The target is small ribosomal subunit protein bS20 from Anaplasma marginale.

Target sequence: MPNHSSAKKMVRVIKERTFSNRVRKSRVRNSVKKFLAVLESKGHLEDAVTAFRAAESNIHKCVNKGVMHRNTAARKVKSLAAKLKAFDLSLQGTST

Starting nanobody, numbered sequentially along its chain: EVQLVESGGGLVQAGGSLRLSCVASGITSSSFIMAWYRQPPGNERDWVATIFRLISDYADSVKGRFTVSRDNAKNTLYLQMNSLEPEDTATYYCWDYFSLIWGQGTLVTVSS

Co-folded model of the target and the binder:
Amino acid sequence: MPNHSSAKKMVRVIKERTFSNRVRKSRVRNSVKKFLAVLESKGHLEDAVTAFRAAESNIHKCVNKGVMHRNTAARKVKSLAAKLKAFDLSLQGTST
Amino acid sequence: EVQLVESGGGLVQAGGSLRLSCVASGITSSSFIMAWYRQPPGNERDWVATIFRLISDYADSVKGRFTVSRDNAKNTLYLQMNSLEPEDTATYYCWDYFSLIWGQGTLVTVSS
């Protein structure tokens, strides 16, 4: 079946290859905001971890696409992890 | 100085199991969030699993087969890998979110 070869030659695909870098940055900002909202509302630790992972995933996507420098991403993720740690301690009191 | 040392890699047949270890040294406060990543030959490093306390999250490709856990008394992170497939062949790295340090990696080769 030559259809895939013919379609490749006959179809000039103008794909929206640039997924807007603004959208990637917005996803990071929104997922970080959701994470912080879970912390502020004193939600469940499991929800906080899930929101943290979503934010980290979006940050990694920005690094992979060259939107954010690796070192900037690492510092941002570390900052979120520190907030998650502090939140966990506030929920359980002092760990012994 | 903080160090992460992975071990437990090796050659295993498809369907087999391995348990990887990552020993953290030089950390004065417990690291509470750590992860496993893997780098297949010639590819980018991929996320595998993250653990915070007893709460863990996994990449879809390993859910149900891999289990992350840790022993805080030994500063050791574990990855139990069951039902291994050739696609799991990679160098496996542990990652500490606070120190921002990668380990040297341990190679897992899954043969068919």

All structures and binding effects described here are computed, and none has been measured.

What happens when the nanobody takes Phe32Trp, Phe52Glu and Phe98Val together? Its Phe32 rests on target Lys85, its Phe52 on Leu45, Val49, Leu84, Lys85 and Asp88, and its Phe98 on Ala81, Ala82 and Lys85, with a backbone hydrogen bond to Lys78. The mutant is predicted to weaken binding sharply, and no reliable pose emerges. Putting glutamate between greasy side chains and an aspartate is a plausible cause, though the swaps cannot be separated.

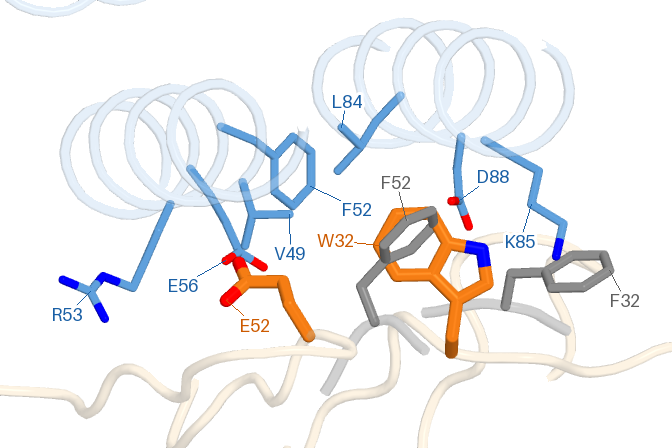
Phe52Glu and Phe32Trp near target Val49, Leu84, Lys85 and Asp88, with old side chains gray, new ones orange and target residues blue. These views use one predicted model apiece and draw its polar contacts as dashes; the text goes by what most predictions agree on, which may be fewer bonds.

How does Phe98Leu fare, replacing the CDR3 ring that lies on target Ala81, Ala82 and Lys85? It is predicted to strengthen binding and becomes the parent. Leucine keeps both alanines and the backbone bond to Lys78 but lets go of Lys85, while nanobody Ile33 leaves target Phe52. A smaller hydrophobic side chain may sit more comfortably against this stretch of helix.

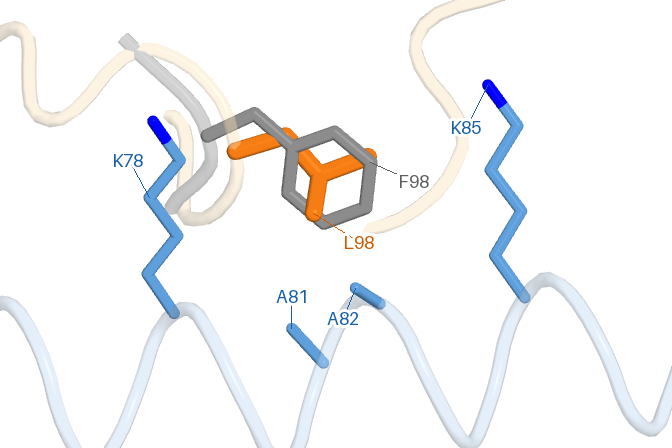
Phe98Leu beside target Lys78, Ala81, Ala82 and Lys85.

What about the same exchange in CDR2, Phe52Leu? Here the parent's ring touches target Leu45, Val49, Leu84 and Asp88. Predicted binding is essentially unchanged, and the parent stays. Leucine reaches only Val49 and Leu84, but nanobody Phe32 picks up Leu84 and Asp88, perhaps compensating.

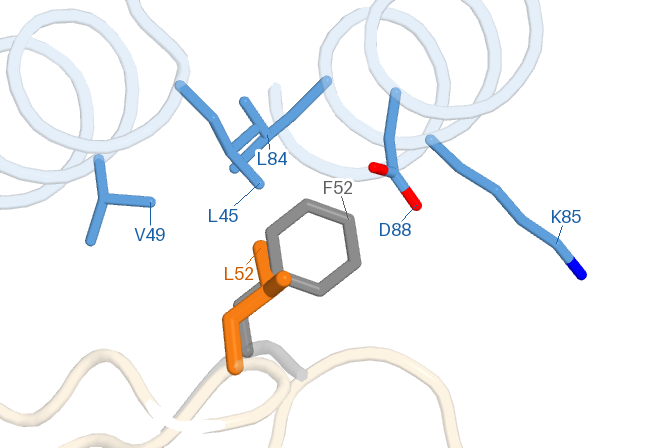
Phe52Leu among target Leu45, Val49, Leu84 and Asp88.

Does a hydroxyl matter in CDR1, where Phe32Tyr alters the ring lying on target Lys85? The swap is predicted to leave binding about the same and is not kept. Tyrosine adds packing on Asp88 and Leu89 and a hydrogen bond to Asp88. That bond may merely replace one with water.

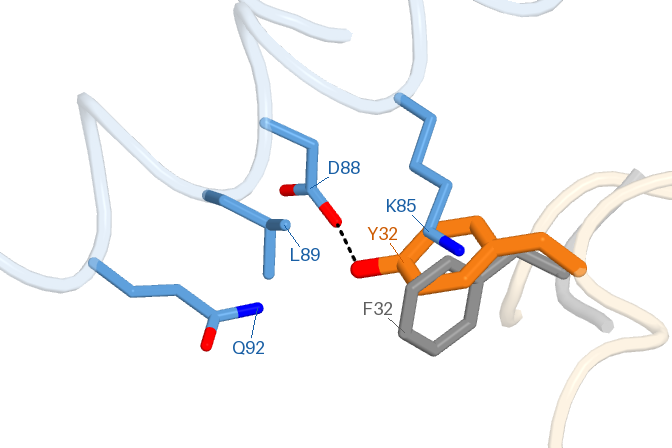
Phe32Tyr near target Lys85, Asp88 and Leu89.

What do Phe32Glu, Phe52Asp and Leu98Val do together? The old residues cover, respectively, target Lys85, the patch around Val49 and Leu84, and Ala81 and Ala82. This mutant is predicted to weaken binding severely and has no dependable pose. Trading two rings for acids probably costs hydrophobic packing and invites repulsion from target Asp88.

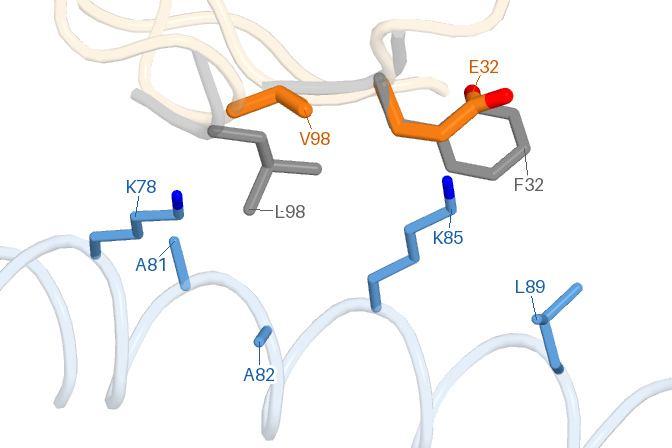
Leu98Val and Phe32Glu, overlaid on the earlier design's pose, near target Ala81, Ala82, Lys85 and Leu89.

How does the patch of target Leu45, Val49, Leu84 and Asp88 respond when Phe52Trp enlarges the ring against it? The swap is predicted to weaken binding. Tryptophan gains Lys85 and a hydrogen bond to Asp88 but loses Leu45. Since leucine also lost Leu45 without penalty, awkward bulk is the likelier explanation.

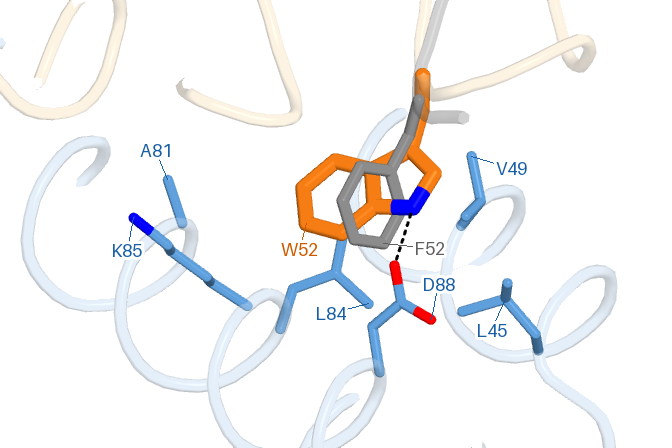
Phe52Trp among target Leu45, Val49, Leu84, Lys85 and Asp88.

Does branching matter over target Ala81 and Ala82, where Leu98Ile changes the side chain's shape? Predicted binding holds steady, so leucine stays. Isoleucine keeps the same packing and the backbone bond to Lys78, suggesting that either shape fits.

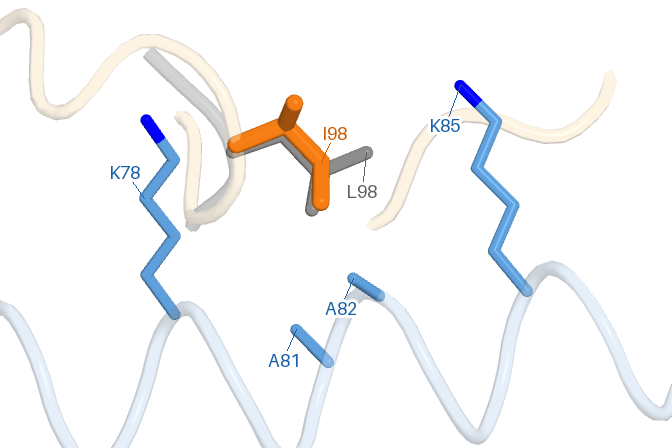
Leu98Ile beside target Lys78, Ala81 and Ala82.

What comes of combining Phe52Leu, Arg53Ser and Tyr97Glu? Nanobody Phe52 covers the Val49 patch, and its neighbor Arg53 forms a salt bridge with target Asp88. Tyr97 lies against target Phe52, Glu56 and Val77, hydrogen bonding to Glu56. The trio is predicted to weaken binding greatly, leaving the pose uncertain. Phe52Leu was neutral alone, so suspicion falls on removing the salt bridge, placing an acid beside Glu56, or both.

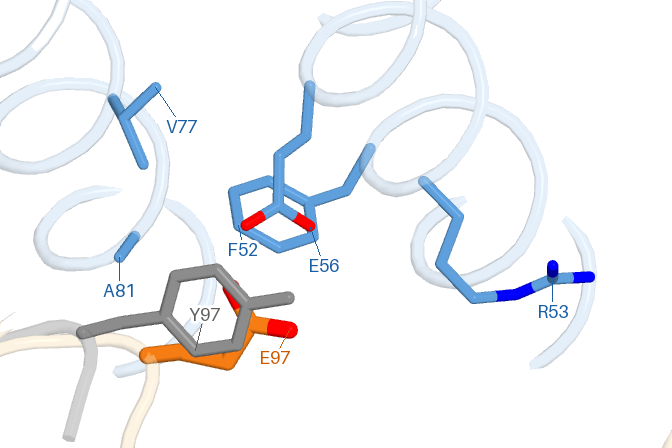
Tyr97Glu near target Phe52, Glu56 and Val77.

How about Ile33Val, Ile55Trp and Asp57Arg? In the parent, Ile33 touches target Ala81 and Leu84, Ile55 touches Leu45, Glu46 and Val49, and Asp57 meets target Arg53. Together they are predicted to weaken binding drastically, with no trustworthy pose. Tryptophan may crowd the helix, and the new arginine may repel the target's.

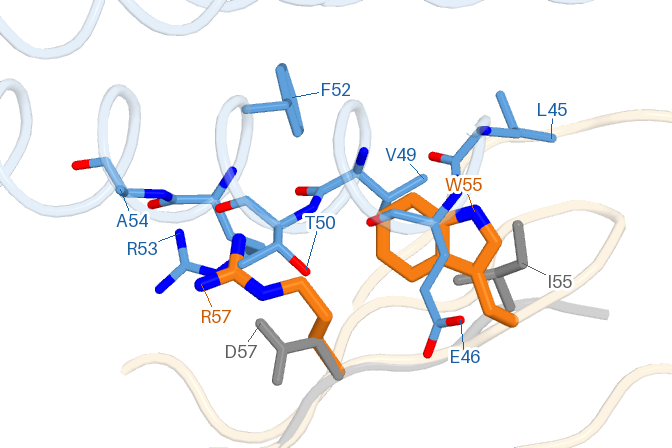
Ile55Trp and Asp57Arg, overlaid on the earlier design's pose, near target Leu45, Glu46, Val49 and Arg53.

What does a positive charge do when Ile55Arg replaces the CDR2 residue on target Leu45, Glu46 and Val49? It is predicted to weaken binding. Arginine hydrogen bonds to Thr50 and the Glu46 backbone and still touches Val49, but gives up Leu45. The polar bonds apparently do not repay the loss of compact hydrophobic packing.

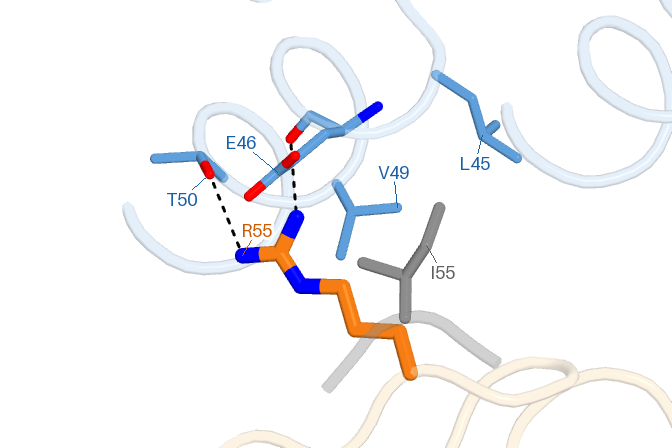
Ile55Arg beside target Leu45, Glu46, Val49 and Thr50.

Where do Phe52Trp, Ile55Leu and Leu98Thr lead? Nanobody Phe52 and Ile55 share target Leu45 and Val49, while Leu98 covers Ala81 and Ala82. The set is predicted to weaken binding steeply, and the pose is unresolved. Phe52Trp was already unfavorable alone, and a small, polar threonine may cover the alanines poorly.

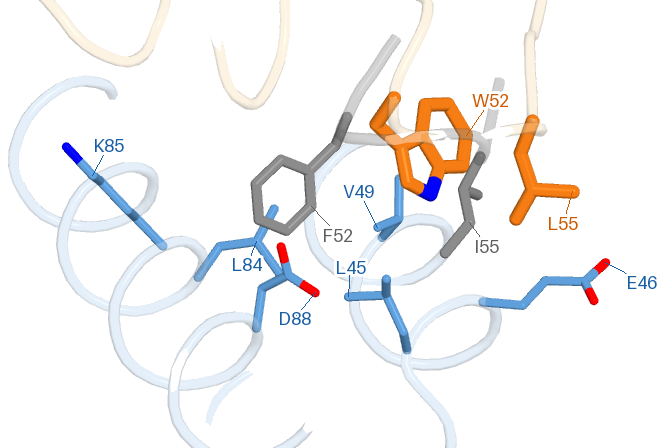
Phe52Trp and Ile55Leu near target Leu45, Glu46, Val49 and Leu84.

What is the effect of Leu100Tyr, at the CDR3 position touching target Ala74 and Lys78? The swap is predicted to weaken binding. Tyrosine keeps only Ala74, and the backbone bond from nanobody Leu98 to Lys78 disappears. A rigid ring may be unable to nestle along the lysine.

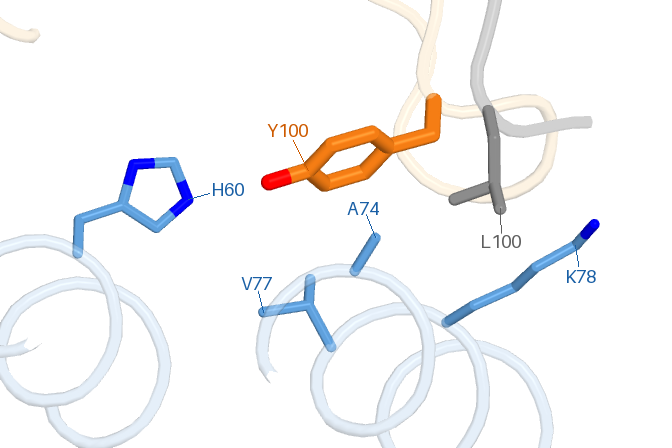
Leu100Tyr near target Ala74 and Lys78.

And Ser99Arg, at a CDR3 residue with no stable target contact? This mutant is predicted to strengthen binding and becomes the parent. Arginine finds no lasting partner either, although nanobody Phe52 regains target Lys85. The contacts do not really explain the gain.

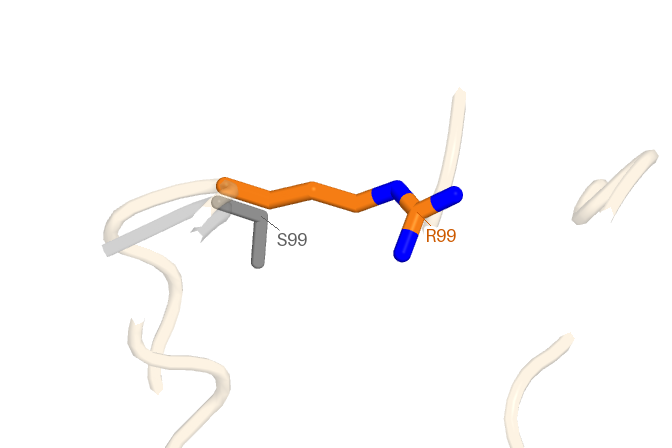
Ser99Arg, with no target residue close enough to draw.

How do Ser30Arg, Asp57Leu and Leu100Gln behave together? Ser30 has no steady partner, Asp57 lies against target Arg53, and Leu100 touches Ala74 and Lys78. The combination is predicted to strengthen binding, and all three swaps are carried forward. Arg30 stays unengaged, Leu57 touches target Val49 as well as Arg53, and Gln100 keeps Ala74 and Lys78. Framework Glu44 gains a hydrogen bond to target Asn64. Wider hydrophobic coverage may help, but no single swap can be credited. The Leu98 backbone bond to Lys78 is lost here too, so it seems dispensable.

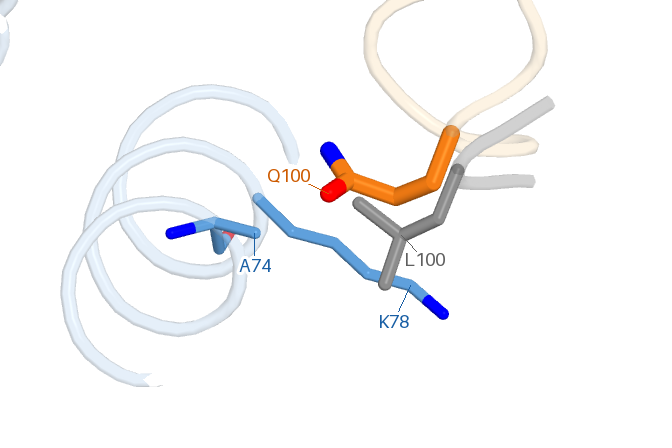
Leu100Gln beside target Ala74 and Lys78.

What follows from Ser29Ala, Ile33Leu and Ile55Val? Ser29 makes no steady contact, Ile33 only grazes target Ala81 and Leu84, and Ile55 sits on Leu45, Glu46 and Val49. Predicted binding is about level, and the parent stays. Ala29 remains free, Leu33 settles on target Phe52, Ala81 and Leu84, and Val55 keeps isoleucine's partners. Nanobody Arg53 gains Leu45 while Phe32 loses Lys85, so small gains and losses may cancel.

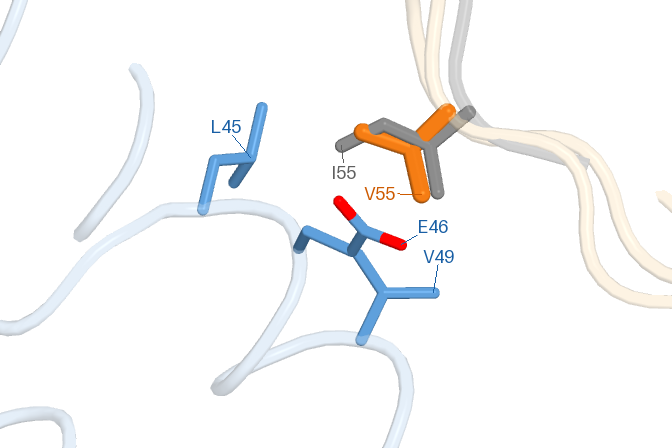
Ile55Val beside target Leu45, Glu46 and Val49.

What results from Phe52Ala, Ile55Thr and Tyr97Met? Nanobody Phe52 and Ile55 cover target Leu45 and Val49, while Tyr97 touches target Phe52 and Val77 and bonds to Glu56. The mutant is predicted to weaken binding heavily, with no convincing pose. It probably strips away too much hydrophobic surface, and methionine cannot replace the tyrosine's hydroxyl.

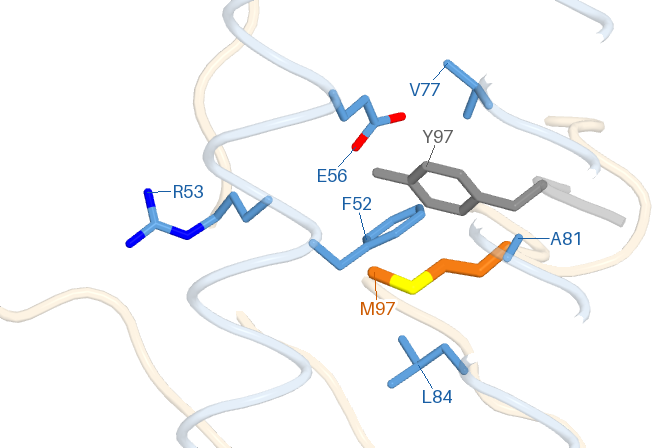
Tyr97Met near target Phe52, Glu56 and Val77.

The best design carries Ser30Arg, Asp57Leu, Phe98Leu, Ser99Arg and Leu100Gln. It has a confidently modelled interface and is predicted to bind far more strongly than the starting nanobody.

Final sequence: EVQLVESGGGLVQAGGSLRLSCVASGITSRSFIMAWYRQPPGNERDWVATIFRLISLYADSVKGRFTVSRDNAKNTLYLQMNSLEPEDTATYYCWDYLRQIWGQGTLVTVSS

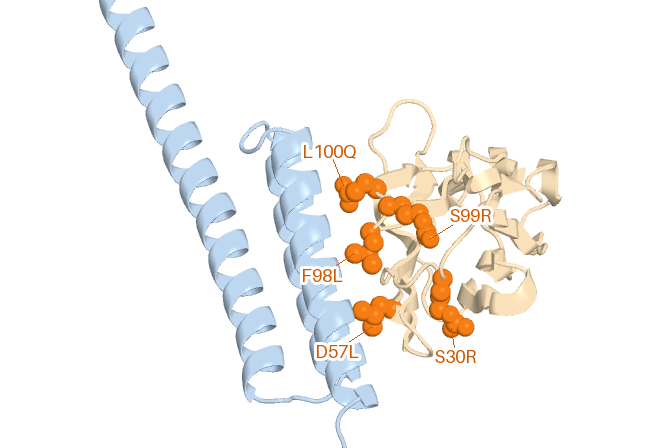
The final complex, with the target pale blue, the nanobody pale orange and side chains that differ from the start as orange spheres.

On this helical target, the predictions favor moderately sized hydrophobic side chains over Leu45, Val49 and Leu84: phenylalanine or leucine at nanobody position 52, and isoleucine or perhaps valine at 55. Leucine or isoleucine at 98 suits target Ala81 and Ala82, and phenylalanine or tyrosine at 32 suits Lys85. The best design also has Leu57 on target Val49 and Arg53, and Gln100 along Lys78, though neither was tested alone.

Around that packing, it retains nanobody Tyr97 bonded to target Glu56, Tyr37 bonded to Glu56 and His60, and nanobody Arg53 paired with Asp88, while framework Trp47 and CDR2 Thr50 rest on target Arg53. Arginine at 99 is favored for unclear reasons. The predictions argue against tryptophan at 52, arginine at 55, tyrosine at 100 and, on the evidence of combined swaps only, acids at 32, 52 or 97. An extra hydrogen bond was not enough to improve predicted binding in any single swap that added one.